Target, the plasmid stabilization protein from Bacillales: MKSDRYKVLWTTYARVALARMKKYKVDPMNVFRRSNSVLADDPKYKADGVSDFPGFEFNGYYWVLIGNIIIIYRIDEELHEVHVDACYFANTGMSHYVFWGIDPDEE
Starting binder, an antibody Fv with heavy chain (HC) and light chain (LC): VH: EVQLVESGGGLVKPGGSLRLSCAASGFTISDYDMHWVRQAPGKGLEWVSSINGITGRTYYADSVKGRFTISRDNSGNSLFLQMNSLRVEDTAVYYCARGSGGYDDDDAPFNIDNWGQGTLVTVSS VL: QSVLTQTPSASGTPGQRVTISCSGSRSIFGNFLVYWFQQFPGAAPQLLIYRSKYRASGVPARFSGSKSDTSASLAISGLRSEDEAHYYCAAFNFILMYWVFGGGTKVTVL

Modelled complex:
Amino acid sequence: MKSDRYKVLWTTYARVALARMKKYKVDPMNVFRRSNSVLADDPKYKADGVSDFPGFEFNGYYWVLIGNIIIIYRIDEELHEVHVDACYFANTGMSHYVFWGIDPDEE
Amino acid sequence: EVQLVESGGGLVKPGGSLRLSCAASGFTISDYDMHWVRQAPGKGLEWVSSINGITGRTYYADSVKGRFTISRDNSGNSLFLQMNSLRVEDTAVYYCARGSGGYDDDDAPFNIDNWGQGTLVTVSS
Amino acid sequence: QSVLTQTPSASGTPGQRVTISCSGSRSIFGNFLVYWFQQFPGAAPQLLIYRSKYRASGVPARFSGSKSDTSASLAISGLRSEDEAHYYCAAFNFILMYWVFGGGTKVTVL
């Protein structure tokens, strides 16, 4: 019997961003596994919201909070796939810069 | 068991100052976001200030910016709110509240999950 | 005026379903985390629902939450006399690190 689970795919951009979360004492592999488990099952219901910021590259994307990490994703219902296109650390007080492509820890 | 006990409330004239304290027990205060939320008599809840457990950064509602200062003493496991230039509209019960942030609550981040019983601040001529 | 608008009161008899609404902008409900708090008279608030739909520890299953693009709802199925309280929706801006609270809804059990 075929599973009703979504296939969860990550862009290189999202994977690199997740790996950089080590500087916040985040275990990237744990977040990766948790995100895939969460998003494989009913990813639309799991969403915490849909991004709606003027000028934000990922407006209209779903997002979900996994620990202190914001996972930005879109759903391809025809292919039964979830695409994780970005992630950000939420607990810096500078999260809007990270959404706008500005990492507060970059110079 | 997690407990938060506020103190330092009282009657003060407009323009005066008060320092609120919140003694925490059952957890280490520096591992958690901490909040002050107030409630004017017969009114709703209003967020006042927060301190981020990870970064130590502080945040304030526009209505209190420049007048109130949140701080913590990790060795004494306590949270403080220094309130200066008090106004009549600052009259409220002030609650100390704990946010999620500890490793044991990693699937429920940013929650306000524990509250003290509050301390009354009355600002009156 | 609050950026989160709640109906000021709601009522029902024991066993009925009561629904409380919380309205706001698409920016708030798209970008903020949404919560519900319960406050009994003379007591501190308590967390009831987090991330719009998840019950806090110890909260009975008769409480449920949902969210749309511009609103959030709290439903109490099988209303009991002990559910008489004020209910506050709240939203947390995890980008700018601030909270907003709705004005509250008084639920009365008739």
């Amino acid at each position: 019997m075929k599973s009703d689970r979504y296939k969860v795919l990550w862009t290189t951009y999202a994977r690199v961003a997740l790996a950089r979360m080590k500087k916040y004492k985040v275990d990237p592999m744990n977040v990766f596994r948790r995100s895939n488990s969460v998003l494989a099952d009913d990813p639309k219901y799991k969403a915490d919201g849909v991004s709606d910021f003027p000028g934000f590259e990922f407006n209209g994307y779903y997002w979900v909070l996994i620990g202190n990490i914001i996972i930005i994703y879109r759903i391809d219902e025809e292919l039964h796939e979830v695409h994780v296109d970005a992630c950000y650390f939420a607990n810096t007080g500078m999260s809007h810069y990270v959404f706008w492509g500005i990492d507060p820890d970059e110079e | 068991e997690v407990q938060l006990v506020e103190s330092g409330g009282g009657l003060v004239k407009p323009g005066g100052s008060l320092r609120l304290s919140c003694a925490a027990s059952g957890f280490t205060i520096s591992d958690y976001d901490m909040h002050w939320v107030r409630q004017a008599p017969g009114k709703g809840l209003e967020w006042v200030s927060s301190i981020n457990g990870i970064t130590g950064r502080t945040y304030y509602a526009d209505s209190v910016k420049g007048r109130f200062t949140i701080s913590r003493d990790n060795s004494g496991n306590s949270l403080f709110l220094q309130m200066n230039s008090l106004r009549v509209e600052d009259t409220a019960v002030y609650y100390c509240a704990r946010g999620s942030g500890g490793y044991d609550d990693d699937d429920a981040p940013f929650n306000i999950d524990n509250w003290g019983q509050g301390t009354l601040v009355t600002v009156s001529s | 005026q609050s950026v989160l608008t709640q109906t000021p009161s709601a009522s029902g008899t024991p066993g009925q379903r009561v629904t409380i609404s919380c309205s706001g902008s698409r920016s708030i409900f798209g970008n903020f985390l949404v919560y519900w708090f319960q406050q009994f008279p003379g007591a501190a608030p308590q967390l009831l629902i987090y991330r719009s739909k998840y019950r806090a520890s110890g909260v009975p299953a008769r409480f449920s939450g949902s969210k749309s693009d511009t609103s959030a709802s709290l439903a109490i199925s099988g209303l009991r006399s002990e559910d008489e309280a004020h209910y506050y929706c709240a939203a947390f801006n995890f980008i700018l690190m601030y909270w907003v609270f709705g004005g509250g809804t008084k639920v009365t059990v008739l």

What does the binder hold on to? Residues are numbered straight along each chain as shown, and the CDRs are the antibody's binding loops. On the target, strands carrying Asp48 to Ser51 and Trp63 to Leu65 form the middle of the site. Arg34 lies on a helix to one side, and Asn91 sits in a loop. His96 and Phe99 belong to another helix. In the starting model, HC Asp106 forms a salt bridge with target Arg34, LC Arg51 forms one with target Asp48, and LC Phe94 and LC Ile95 cover greasy ground around Trp63 and Phe99.

Keep one caution in mind: every structure and every outcome here is computed by a prediction model, and no experiment has tested any of them.

Start with the light chain. The first round makes LC Phe29Val + LC Phe94Ser + LC Leu96Tyr. Phe29, in CDR-L1, only grazes target Asp48 and Gly49. In CDR-L3, Phe94 lies against Trp63, Ile70 and Phe99, its backbone hydrogen-bonding to Ser95, while Leu96 rests on His96. What's the effect on binding to the target? Negative, and by a large predicted margin; the starting design remains the current lead. The variant's pose is too uncertain to read new contacts from. A likely contributor is Ser94, small and polar where a big aromatic ring met greasy residues.

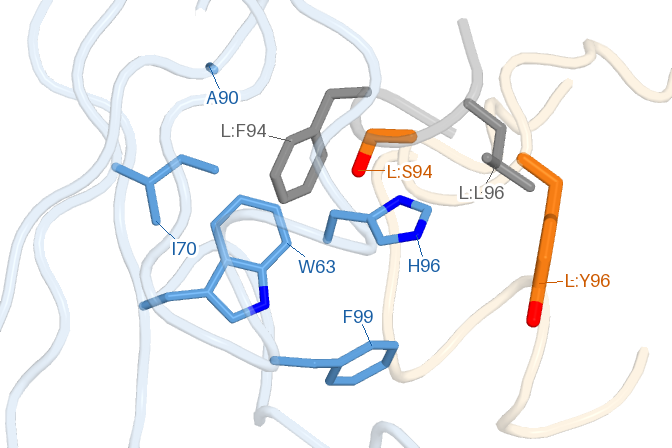
LC Phe94Ser and LC Leu96Tyr near target Trp63, Ile70, Ala90, His96 and Phe99, with old side chains gray, new ones orange and target residues blue. Here and below, any dashes link polar atoms that lie close in one sampled model; the text goes by what most predictions agree on, which may be fewer bonds.

Now take HC Asn52Leu + LC Gly30Trp + LC Arg51Tyr. HC Asn52, in CDR-H2, hydrogen-bonds to target Asn91. LC Gly30, in CDR-L1, uses its backbone to bond with Val50 and Trp63. LC Arg51, in CDR-L2, has the salt bridge with Asp48 and also reaches the backbone of Leu65. True or false: this trio would boost the binder's affinity for the target? False; predicted affinity goes down, and far down. The lead is unchanged. Again no trustworthy pose emerges, but the chemistry suggests one problem: tyrosine lacks the positive charge that pairs with Asp48.

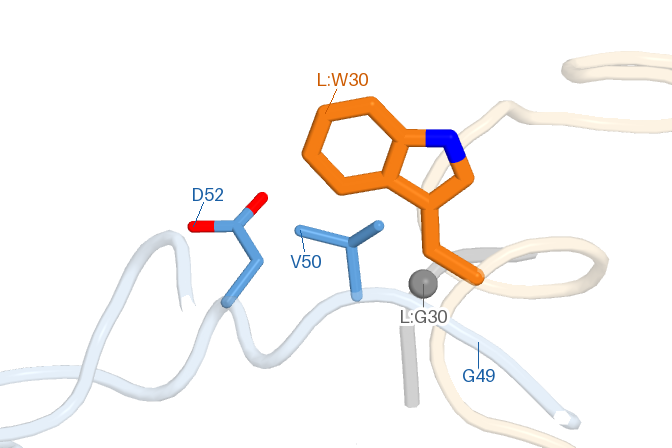
LC Gly30Trp beside target Gly49, Val50 and Asp52.

What if side chains are trimmed or made more polar? This round is HC Arg57Asn + HC Pro109Gly + LC Ile95Gln. HC Arg57, in CDR-H2, makes only slight contact with target Gly93 and Met94. HC Pro109, in CDR-H3, sits on Leu65 and Gly67; LC Ile95 touches Phe53, Ser95, His96 and Phe99. Does the variant show enhanced affinity over the current lead? No, the prediction is comparable, and the lead stays put. Gln95 keeps His96 and Phe99 but gives up Phe53 and Ser95, Gly109 keeps only a light touch on Leu65, and Asn57 still brushes Gly93. Perhaps these spots tolerate smaller or more polar side chains, at least as a set.

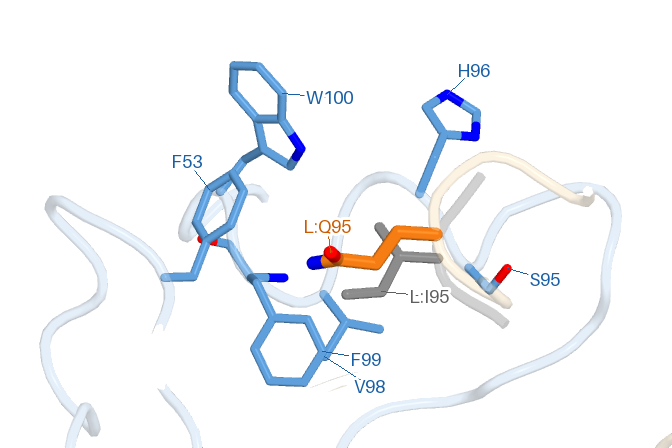
LC Ile95Gln with target Phe53, Ser95, His96, Val98, Phe99 and Trp100.

Next comes a pair, HC Asp33Asn + LC Gly30Asn. HC Asp33, in CDR-H1, sits near target Asn91 with little real contact. LC Gly30 is the residue whose backbone bonds with Val50 and Trp63. What's the effect on binding? Positive, as predicted, and this pair becomes the current lead. HC Asn33 now hydrogen-bonds to Asn91, and LC Asn30 keeps both backbone bonds. Elsewhere, the HC Thr55 side chain gains a bond to the backbone of Thr92, while HC Phe110 loses Leu65. The new amide-to-amide bond at Asn91 may help, but the two mutations arrive together, so neither earns the credit alone.

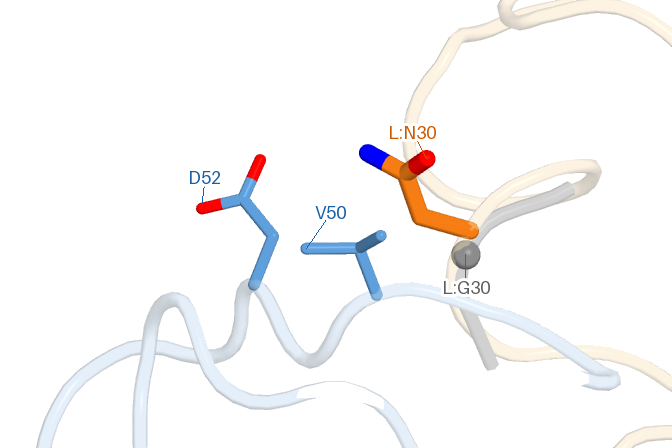
LC Gly30Asn beside target Val50 and Asp52.

Working from that lead, consider HC Thr55Asp + LC Phe94Leu + LC Ile95Ala. HC Thr55, in CDR-H2, bonds to the backbone of target Thr92 and rests against it. LC Phe94 now covers Trp63 and Ile70, and LC Ile95 covers His96 and Phe99. True or false: swapping all three would boost the binder's affinity? True, predicted affinity goes up, and the trio is carried forward as the new lead. Yet Asp55 merely skims Thr92 and Gly93, and Ala95 scarcely meets His96. Leu94 lies on Trp63 and Phe99, so it stays greasy in greasy company. HC Pro109 gains a backbone bond to Asn91, LC Asn30 gains contact with Val50, and HC Tyr59 loses its bond to Gly93. The contacts do not clearly explain the gain, nor say which mutation matters.

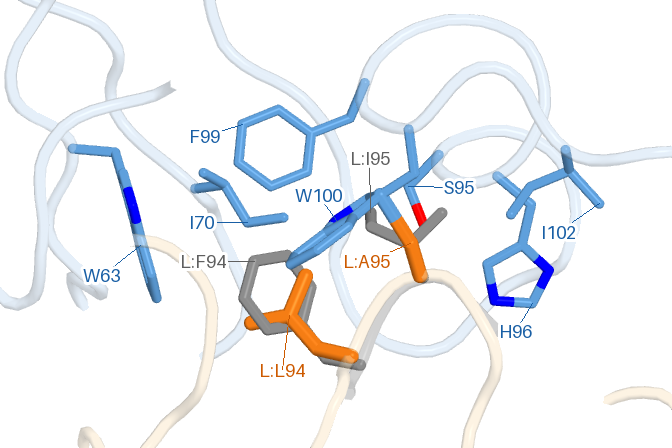
LC Phe94Leu and LC Ile95Ala near target Trp63, Ile70, Ser95, His96, Phe99, Trp100 and Ile102.

How particular is the site about shape? Try HC Phe110Tyr + LC Leu33Met. HC Phe110, in CDR-H3, lies on target Ala90 and Asn91; LC Leu33, in CDR-L1, fills in against Asp48, Trp63 and Leu65. Does this variant show enhanced affinity over the current lead? No, diminished, according to the prediction, so the lead holds. Tyr110 finds a side-chain bond to the backbone of Ala90 but loses touch with Asn91, and Met33 lets go of Asp48. HC Pro109 also loses Asn68 and its backbone bond to Asn91. One new polar bond perhaps does not repay those losses.

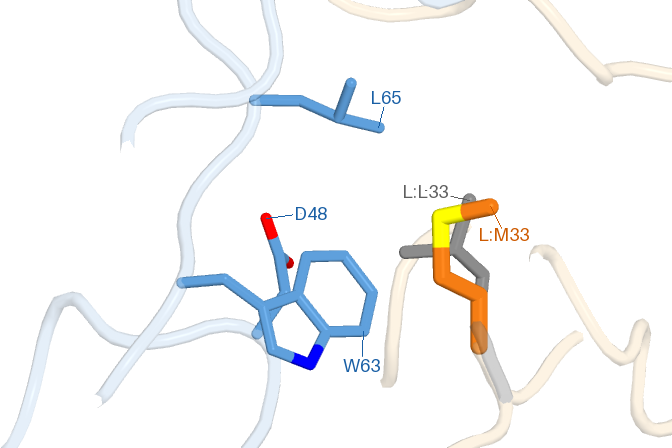
LC Leu33Met with target Asp48, Trp63 and Leu65.

The next round is HC Asp105Met + LC Arg51Tyr + LC Leu96Gly. HC Asp105, in CDR-H3, passes close to target Asn30, Arg34, Gly67 and Asn68 without firm contact. LC Arg51 has its salt bridge with Asp48 and its hold on Leu65, and LC Leu96 only brushes His96. The effect on binding? Negative, with a large predicted drop; the lead does not move. Met105 turns to Val26, Tyr51 keeps Leu65 but not Asp48, and Gly96 touches nothing reliably. HC Asp104 and HC Asp107 also lose their bonds to Asn68 and Gly67. Loss of charge pairing at Asp48 is a reasonable suspect, though the three changes cannot be separated.

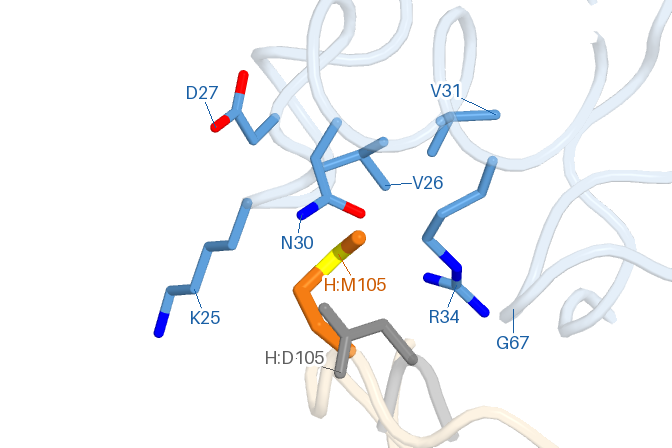
HC Asp105Met near target Lys25, Val26, Asp27, Asn30, Val31, Arg34 and Gly67.

Can the charge at LC 51 be kept with a different side chain? Here the mutations are HC Pro109Tyr + LC Arg51Lys + LC Asn93Thr. HC Pro109 covers target Leu65 and Asn68 and bonds to Asn91 through its backbone; LC Arg51 plays its usual part; LC Asn93, in CDR-L3, has no lasting contact. True or false: the set would boost affinity? False; predicted affinity goes down, and the lead stands. Lys51 does keep the salt bridge with Asp48 and the bond to Leu65's backbone, and Thr93 remains idle. Tyr109 adds Gly67 but loses the bond to Asn91, and HC Asp107 loses its bond to Gly67. Tyrosine's bulk may disturb this stretch of CDR-H3.

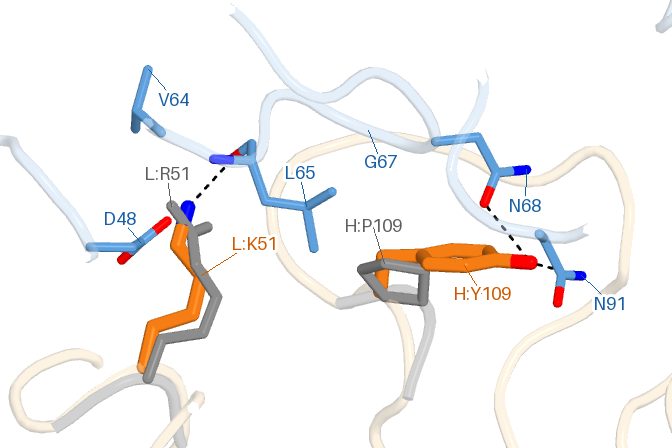
HC Pro109Tyr and LC Arg51Lys with target Asp48, Val64, Leu65, Gly67, Asn68 and Asn91.

Stay in CDR-L1 for LC Asn30Asp + LC Phe32Tyr + LC Leu33Glu. Asn30 bonds through its backbone to target Val50 and Trp63 and leans on Val50. Phe32 just reaches Asp48 and Trp63, and Leu33 sits on Asp48, Trp63 and Leu65. Is the variant's affinity enhanced over the lead's? No, it is predicted to be greatly diminished, and the lead is kept. No reliable pose comes back. The likeliest trouble is Glu33, a negative charge placed against greasy residues and the equally negative Asp48.

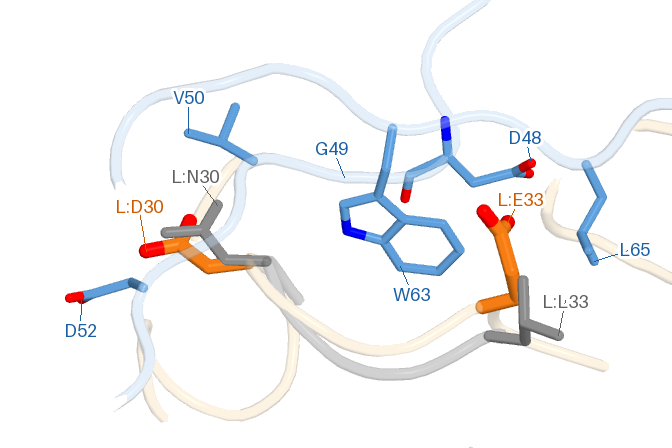
LC Asn30Asp and LC Leu33Glu, laid onto the earlier design's pose, near target Asp48, Gly49, Val50, Asp52, Trp63 and Leu65.

What does one extra carbon do? This round has HC Ile54Thr + HC Asp107Glu + LC Asn93Ile. HC Ile54, in CDR-H2, rests on target Phe89 and Asn91. HC Asp107, in CDR-H3, forms a salt bridge with Arg34 and bonds to the backbone of Gly67. LC Asn93 is still without steady contact. The effect on binding? Negative, says the prediction, and the lead remains. Thr54 actually gains hydrogen bonds to Asn91 and touches Tyr24, but Glu107 loses its hold on the target, and Ile93 finds none. Glutamate has the same charge as aspartate, so its greater length may be what spoils the fit.

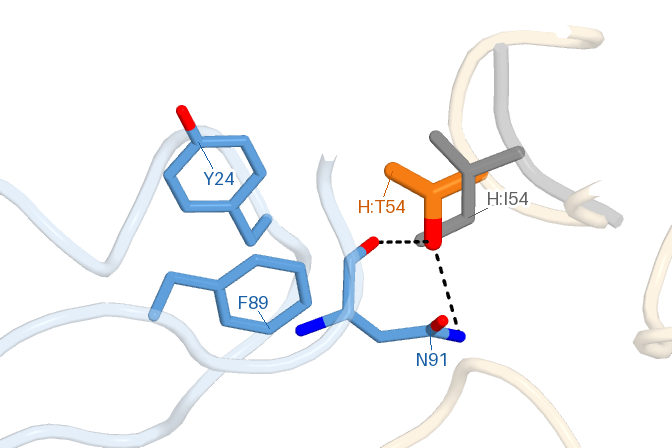
HC Ile54Thr with target Tyr24, Phe89 and Asn91.

Now LC Arg51Met + LC Met97Tyr. Arg51 holds Asp48 and Leu65 as before, while Met97, in CDR-L3, makes no dependable contact. True or false: this pair would raise affinity for the target? False; affinity is predicted to fall sharply, leaving the lead in place. Met51 still covers Leu65 but cannot form a salt bridge, and Tyr97 grazes Asn91 and Ser95. HC Asp107 and HC Pro109 also lose their bonds to Gly67 and Asn91. The missing positive charge opposite Asp48 is again the simplest explanation.

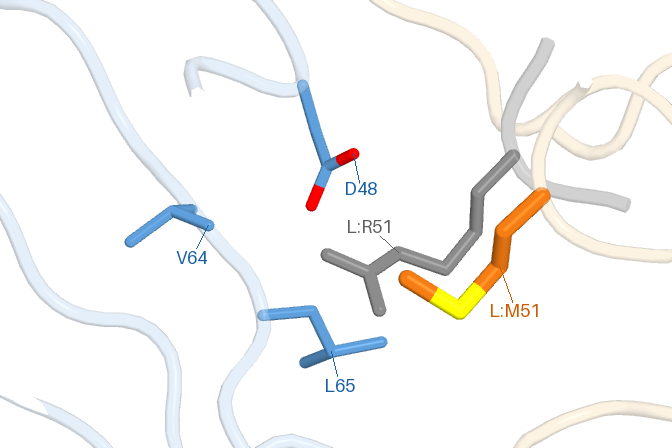
LC Arg51Met beside target Asp48, Val64 and Leu65.

Consider HC Phe110Ala + LC Leu94Glu. Phe110 covers target Ala90 and Asn91; Leu94 covers Trp63 and Phe99. Does this variant improve on the lead's affinity? No, the prediction is strongly diminished, and the lead carries on. Ala110 reaches nothing reliably, and Glu94 swings to Ala90 and Asn91, abandoning Trp63 and Phe99. HC Pro109 loses Leu65 too. Both mutations remove greasy surface, which probably costs binding, but their shares are unknown.

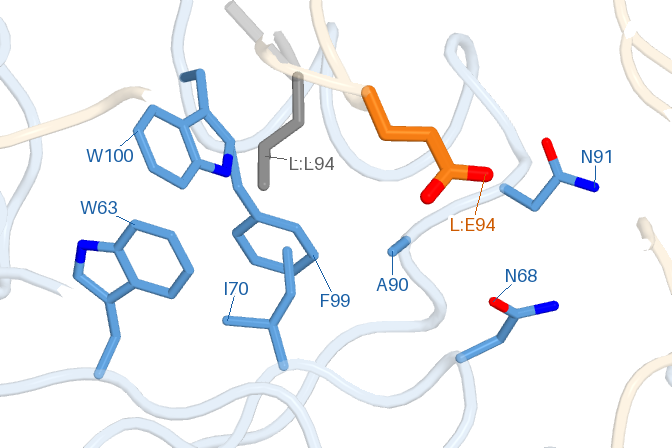
LC Leu94Glu near target Trp63, Asn68, Ile70, Ala90, Asn91, Phe99 and Trp100.

What of HC Tyr103Asp + LC Ala95Pro? HC Tyr103, in CDR-H3, lies on target Tyr24 and Lys25, and LC Ala95 hardly meets His96. The effect? Negative in the prediction; the lead is retained. Curiously, Pro95 gains plenty: Phe53, His96 and Phe99, plus backbone bonds to His96. Asp103, however, loses Tyr24 and Lys25, and HC Gly102 and HC Asp104 lose their bonds to Asn68. The loss of tyrosine's broad ring may outweigh the gains at LC 95.

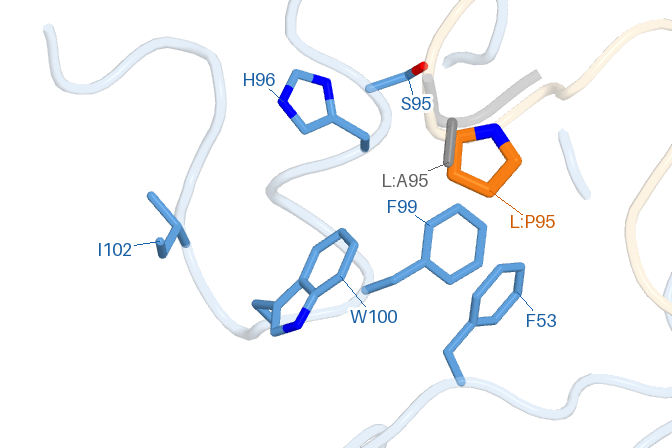
LC Ala95Pro with target Phe53, Ser95, His96, Phe99, Trp100 and Ile102.

Last, LC Asn31Ser + LC Leu94Arg. Asn31, in CDR-L1, uses its side chain to bond to the backbone of target Asp52 and also touches Phe53; Leu94 sits on Trp63 and Phe99. True or false: the pair would boost the binder's affinity? False; predicted affinity drops by a large margin, and the lead survives. With no settled pose, new contacts cannot be read. Arg94 probably suits its greasy neighbors badly, being charged.

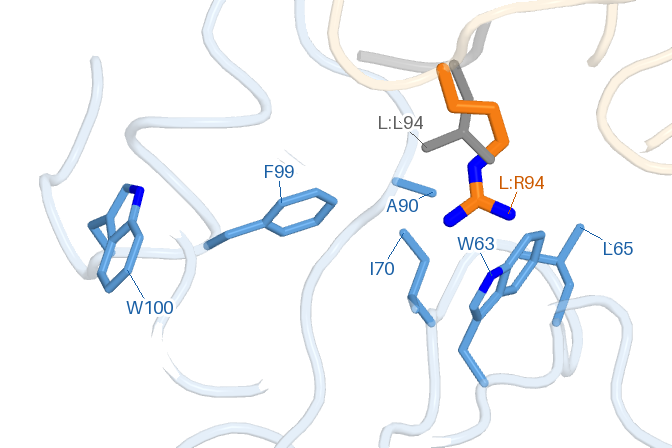
LC Leu94Arg near target Trp63, Leu65, Ile70, Ala90, Phe99 and Trp100.

So which design finishes in front? It is the start plus HC Asp33Asn + LC Gly30Asn + HC Thr55Asp + LC Phe94Leu + LC Ile95Ala, predicted to bind far better than the start, with moderate confidence in its modelled interface.

Final binder: VH: EVQLVESGGGLVKPGGSLRLSCAASGFTISDYNMHWVRQAPGKGLEWVSSINGIDGRTYYADSVKGRFTISRDNSGNSLFLQMNSLRVEDTAVYYCARGSGGYDDDDAPFNIDNWGQGTLVTVSS VL: QSVLTQTPSASGTPGQRVTISCSGSRSIFNNFLVYWFQQFPGAAPQLLIYRSKYRASGVPARFSGSKSDTSASLAISGLRSEDEAHYYCAAFNLALMYWVFGGGTKVTVL

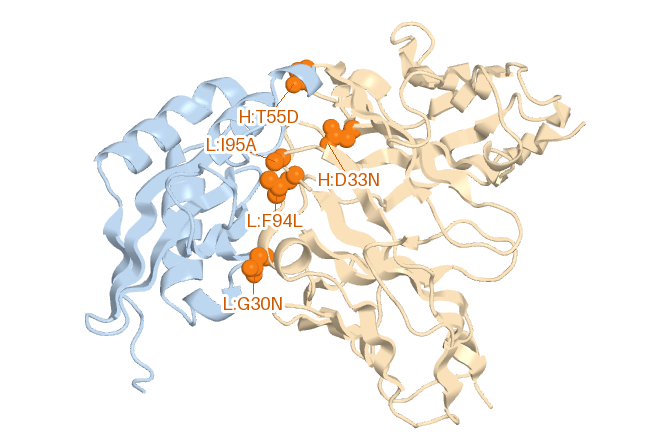
The whole final complex, target pale blue and binder pale orange, with side chains that differ from the start as orange spheres.

What, then, does this target want from a binder? The predictions favor a positive side chain at LC 51, facing Asp48: tyrosine and methionine accompany large drops, and lysine, which keeps the salt bridge, a smaller one, always alongside other mutations. They favor a greasy residue at LC 94 against Trp63 and Phe99, where serine, glutamate and arginine all sit in variants that fall far. LC 33 looks best as leucine; methionine comes with a loss and glutamate with a larger one. At LC 30, asparagine belongs to an improved pair, while tryptophan and aspartate appear in poor sets. LC 95 seems more forgiving, since glutamine and alanine both appear in rounds that hold or gain.

On the heavy chain, the predictions favor asparagine at 33 and 52 near Asn91, a tyrosine at 103 over Tyr24 and Lys25, an aspartate at 107 for Arg34, and phenylalanine at 110 beside Ala90. What should be avoided? Charges set against the greasy patch, a neutral residue opposite Asp48, and bulk at HC 109, where glycine is tolerated but tyrosine is not favored. Since every round mixes mutations, treat each of these as a strong hint, best tested one change at a time.